Designing a minibinder against a GCN5-related N-acetyltransferase

The target is a GCN5-related protein N-acetyltransferase from Micrococcales: MSVFFAPEPLADHHRVDEFTCGVSSLDDWLKRRALSNATSGASQTFVVADPSDAVVAYYSLSTGSIMRGDLPRGRRHGTPQPVPVLLIGRFAVDVAHHGAGIGRSLLQDALQRCLRLTSQIGFMFVLVHPVNDAADGFWRKYGFVDAPTEQPMLLLPLDQLRRMRLPS

The starting binder is a minibinder of 81 residues: NKERERLKRNLIKLLQMLQKVVLKEGPKPLIEMIKFAIKKGINTKNVGNHEKFVDSMTEKQLEKLKEYLIKFFKEKQKEKQ

The site lies in target loops and comprises M1, S2, V3, F5, E8, H13, P51, S52 and D53. On the binder's first helix, N10, K13, L14 and M17 gather around target F5, while R6 and N10 hydrogen-bond to the backbone of target P51. Binder R9 and K13 form salt bridges with target D53 and E8, respectively. On the fourth helix, I70 rests against target P51 and Q77 hydrogen-bonds to target S2.

All structures and outcomes here are computed, not measured. Every replacement is in the binder, and each mutant is compared with the baseline, the best design up to that point.

1. Should I70V be a priority when choosing which binders to make? There is no particular reason, as predicted binding is about the same. Valine is one carbon smaller than isoleucine but still meets target P51. Binder K66 also picks up contact with P51, and R6 hydrogen-bonds to the backbone of target S52, without evident benefit. The starting design remains the baseline.

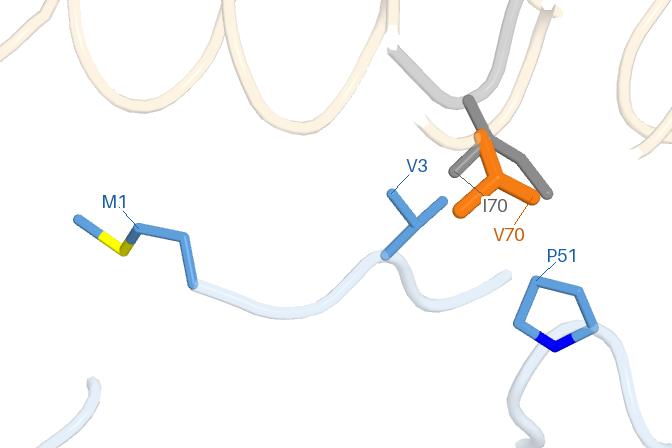
I70V near target M1, V3 and P51, with the old side chain gray, the new one orange and target residues blue. Only one of the repeated predictions is pictured each time, with dashes for its possible hydrogen bonds; the text follows the consensus of the predictions, so the two can differ.

2. Is the effect of V47I+K74E on affinity enhancing, neutral or detrimental? It is predicted to be enhancing. Position 47, in a binder loop, makes no lasting target contact with either side chain. On the fourth helix, K74 only grazes target M1, S2 and V3, whereas E74 settles against M1. Binder Q77 also gains contact with M1, and R6 with target S52. Glutamate may suit the target's amino terminus better than a positive lysine does, but neither replacement is tested alone. Both enter the baseline.

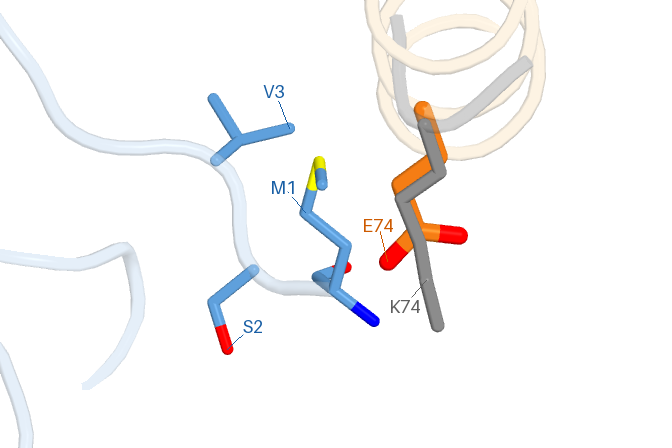
K74E beside target M1, S2 and V3.

3. Is the binder improved by L14F+N49D+H50F? It appears not, since modelled binding hardly changes. L14 touches target F5, and the larger F14 reaches V3 as well. Position 49 in a loop and position 50 on the third helix stay clear of the target. Binder K13 adds contact with target E8, but I70 loses target P51 and Q77 loses target M1, so gains and losses may cancel. The baseline stands.

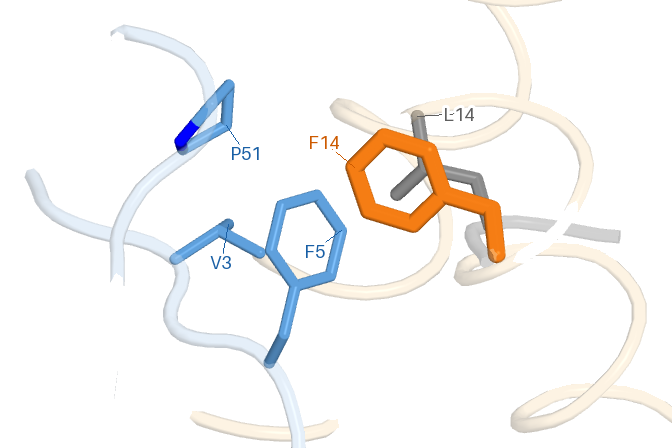
L14F with target V3, F5 and P51.

4. Would L14F+N49D bind better or worse than the baseline? Neither; it is expected to bind about as well. F14 again spans target V3 and F5, and D49 has no steady partner on the target. Binder I70 again leaves target P51, and this time E74 leaves target M1. A wider reach at position 14 does not guarantee a better interface, and neither replacement is kept.

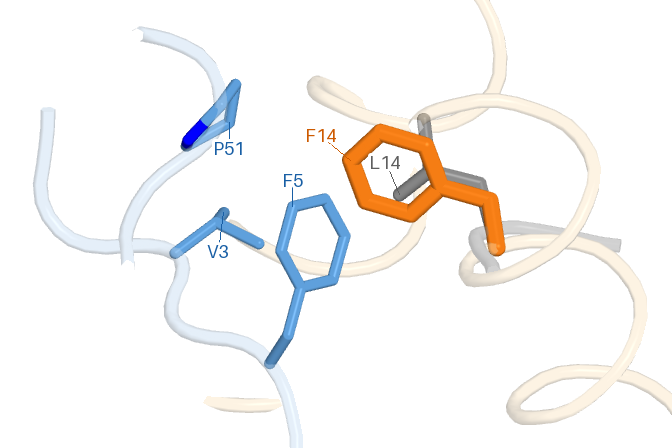
L14F against target V3, F5 and P51.

5. Does N49D make the binder less sticky toward the target? No, it is predicted to be about equally sticky. Neither asparagine nor aspartate engages the target from this loop, so the added charge seems to matter little. This suggests that N49D was not hiding a benefit of L14F in the previous mutant. The baseline is unchanged.

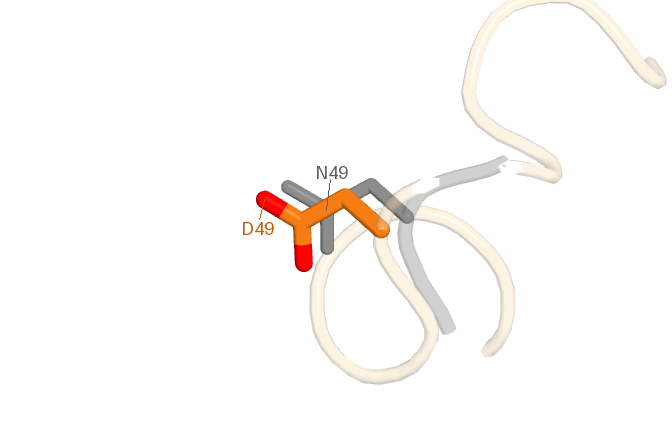
N49D, with no target residue close enough to be drawn.

6. Does I12K+L14F+K66I deserve priority? Yes, predicted binding rises. F14 now touches target V3, F5 and P51, where leucine touched only F5, and an aromatic ring is a plausible match for that nonpolar cluster. Position 12 has no stable target contact before or after, and K66I gives up a glancing one with P51. Binder R6 regains its hydrogen bond to the P51 backbone, while I70 loses its firm contact there. Because L14F brought no gain in earlier combinations, it cannot take the credit alone. All three replacements join the baseline.

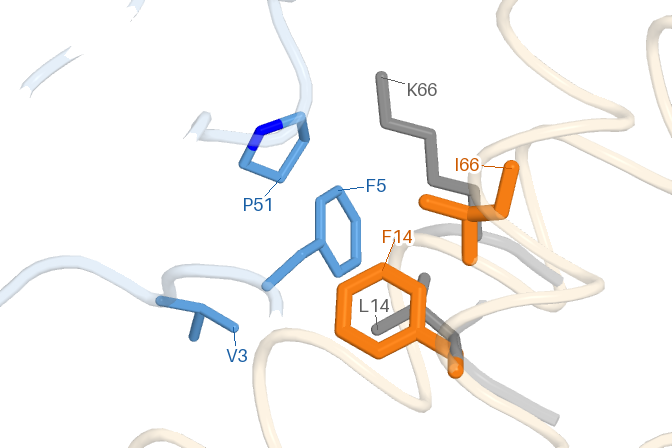
L14F and K66I around target V3, F5 and P51.

7. How should R9S+K13R+I70V be classed: enhancing, neutral or detrimental? It is strongly detrimental in the prediction. Binder R9 lies against target H13, hydrogen-bonds to it and forms a salt bridge with target D53. Serine, short and uncharged, does none of this. Binder R13 keeps the lysine's contacts with target F5 and E8 and adds a bridge to D53, while V70 meets target V3 and R6 slips off D53. Losing R9 is a likely cause, although the replacements are not separated. The mutant is set aside.

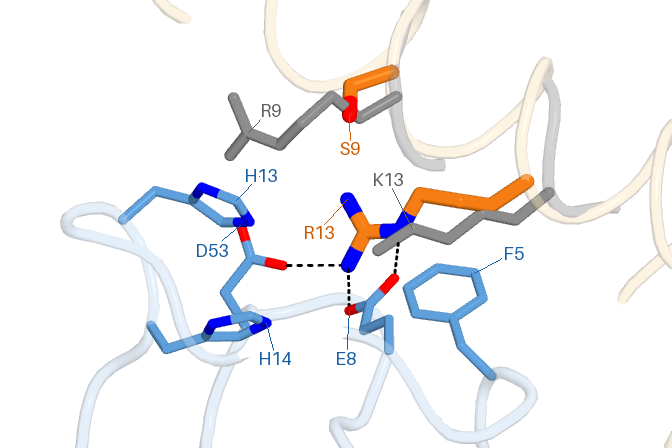
K13R and R9S among target F5, E8, H13, H14 and D53.

8. Does H50F improve the binder? It appears so, with stronger binding predicted. Neither histidine nor phenylalanine at this third-helix position holds a target contact, although binder I70 returns to target P51. The new ring might steady the binder's fold, but the contacts do not establish a reason. H50F was also part of the neutral third mutant, so its effect may depend on the surrounding sequence. It is added to the baseline.

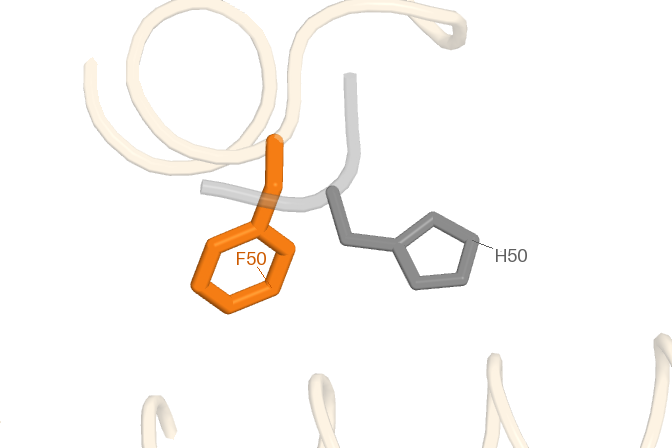
H50F, with no target residue near enough to show.

9. Would N10M+F14L bind better or worse than the baseline? Far worse, according to the prediction. Methionine keeps N10's contacts with target F5 and P51, but lacks an amide and loses the hydrogen bond to the P51 backbone. L14 retains F5 and gives up target V3, and binder R6 loses contact with target S52 and D53. Since swapping leucine and phenylalanine made little difference in the third and fourth mutants, suspicion falls on N10M, without proof. The baseline keeps N10 and F14.

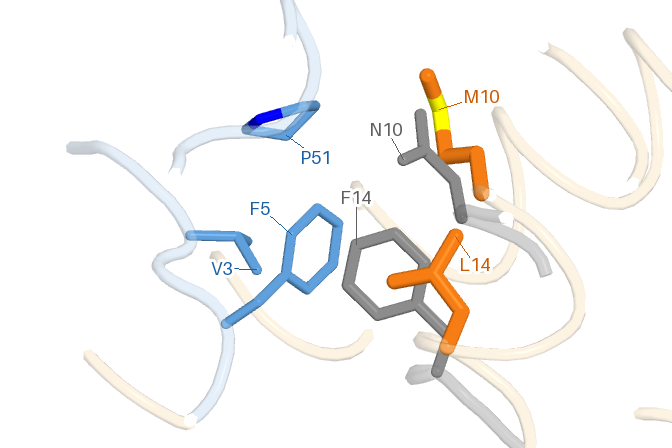
N10M and F14L facing target V3, F5 and P51.

10. With F14Y, does the binder become less sticky? Yes, it is predicted to be much less sticky. Tyrosine still touches target V3 and F5, but binder R6 loses contact with target D53 and I70 with target P51. The only chemical difference is a hydroxyl group, which may be too polar or too bulky for a spot that accommodates leucine and phenylalanine. F14 stays.

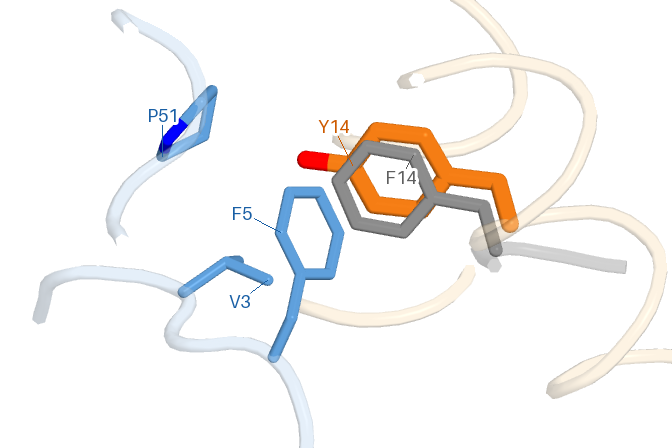
F14Y next to target V3, F5 and P51.

11. Should R6N+M17R+I70T be high on the list to make? No, predicted binding falls steeply. The mutant cannot be placed reliably on the target, so only the old contacts are informative. R6 hydrogen-bonds to the target P51 backbone and lies along S52 and D53, M17 covers target F5, and I70 leans on P51. The replacements shorten the first side chain and put charge or polarity at the other two, nonpolar contacts. Any of these could hurt, and none is kept.

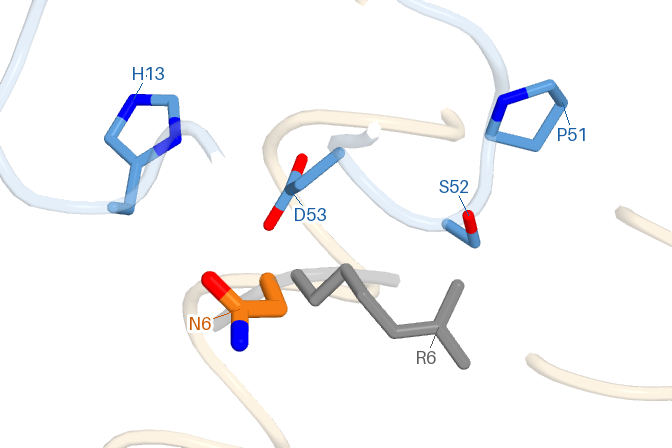
R6N, laid onto the baseline's pose, near target H13, P51, S52 and D53.

12. Is R6E enhancing, neutral or detrimental for affinity? It is computed to be severely detrimental, and no dependable binding arrangement emerges. Glutamate cannot donate arginine's hydrogen bond to the target P51 backbone, and it would bring negative charge close to target D53. This single replacement shows that position 6 matters in the prediction. Together with the previous mutant, it suggests a need for a long, positive hydrogen-bond donor. R6 is retained.

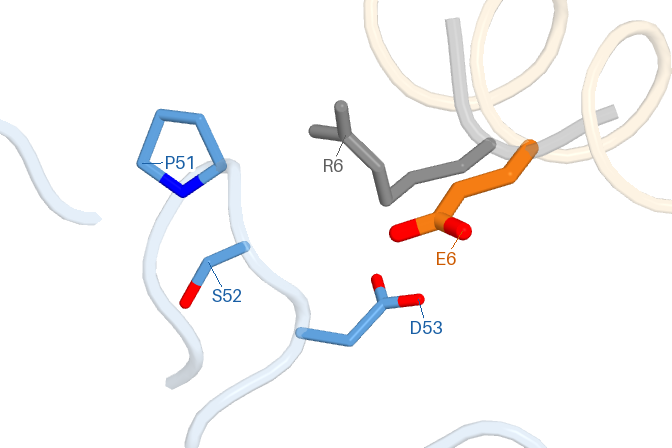
R6E, laid onto the baseline's pose, beside target P51, S52 and D53.

13. Is the current baseline improved by I70V? It appears not; expected binding stays about level. I70 sits against target P51, whereas the shorter valine only brushes M1, V3 and P51. As in the first mutant, trimming this side chain costs little, which suggests a supporting role for the contact. The baseline keeps isoleucine.

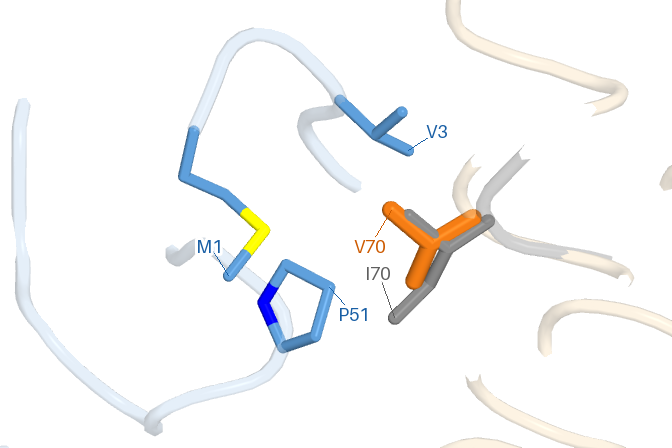
I70V close to target M1, V3 and P51.

14. Would N10E bind better or worse than the baseline? It is predicted to bind far worse, and its position on the target becomes uncertain. N10 fits against target F5 and P51 while hydrogen-bonding to the P51 backbone. Glutamate is longer, carries a charge into that partly nonpolar spot and has no side-chain donor. Like methionine earlier, it probably cannot combine asparagine's fit with its hydrogen bond. N10 remains.

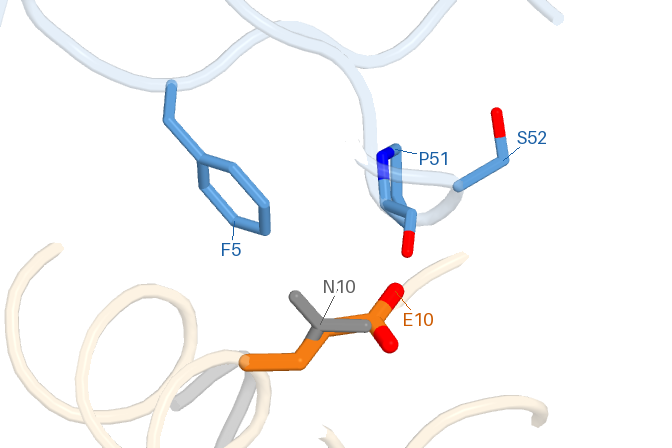
N10E, laid onto the baseline's pose, by target F5, P51 and S52.

15. Does N10T+K13R+I70L make the binder less sticky? Yes, modelled stickiness drops sharply. Threonine keeps both the contact and the backbone hydrogen bond with target P51, but loses target F5. Binder R13 again adds target D53 to its partners F5 and E8, and L70 meets target V3 in place of P51. The hydrogen bond from position 10 is therefore not enough to protect this combination. K13R appears in both this mutant and the seventh, so it may share the blame. The baseline holds.

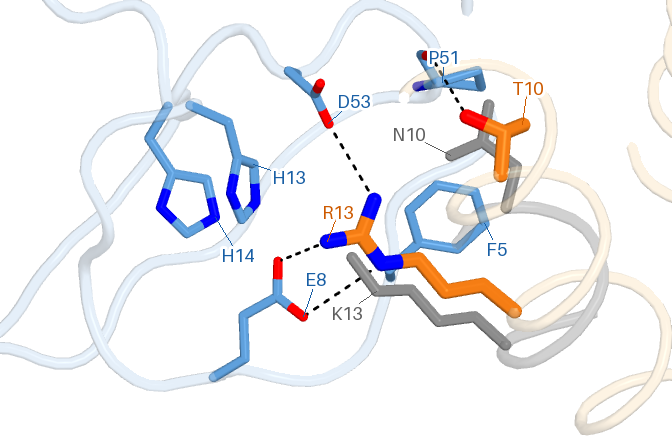
K13R and N10T with target F5, E8, H13, H14, P51 and D53.

The best design is the eighth mutant, which carries I12K+L14F+V47I+H50F+K66I+K74E and is predicted to bind far better than the start, with a confidently modelled interface: NKERERLKRNLKKFLQMLQKVVLKEGPKPLIEMIKFAIKKGINTKNIGNFEKFVDSMTEKQLEKLIEYLIKFFEEKQKEKQ

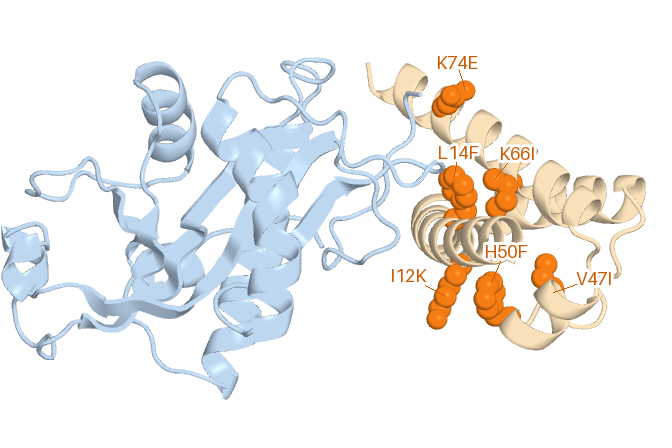
The final complex, with the target pale blue, the binder pale orange and side chains that differ from the start as orange spheres.

For this target, the predictions favor an interface carried by the binder's first helix. They favor arginine at position 6, bonding to the target P51 backbone alongside S52 and D53, and asparagine at position 10, bonding to that backbone while touching target F5. Binder R9, paired with target H13 and D53, and K13, paired with target E8, supply positive charge, although neither was changed alone. Target V3 and F5 suit nonpolar partners, with binder F14 meeting both and M17 meeting F5.

On the fourth helix, isoleucine or valine serves at position 70 near target P51, and E74, part of a favorable pair of replacements, ends up against target V3. F50 helps in the final sequence without a steady target contact. The predictions most clearly disfavor glutamate at position 6 or 10 and tyrosine at 14. R6N, R9S, N10M, N10T, K13R, M17R, I70T and I70L also call for caution, though each was seen only in combinations that fared poorly.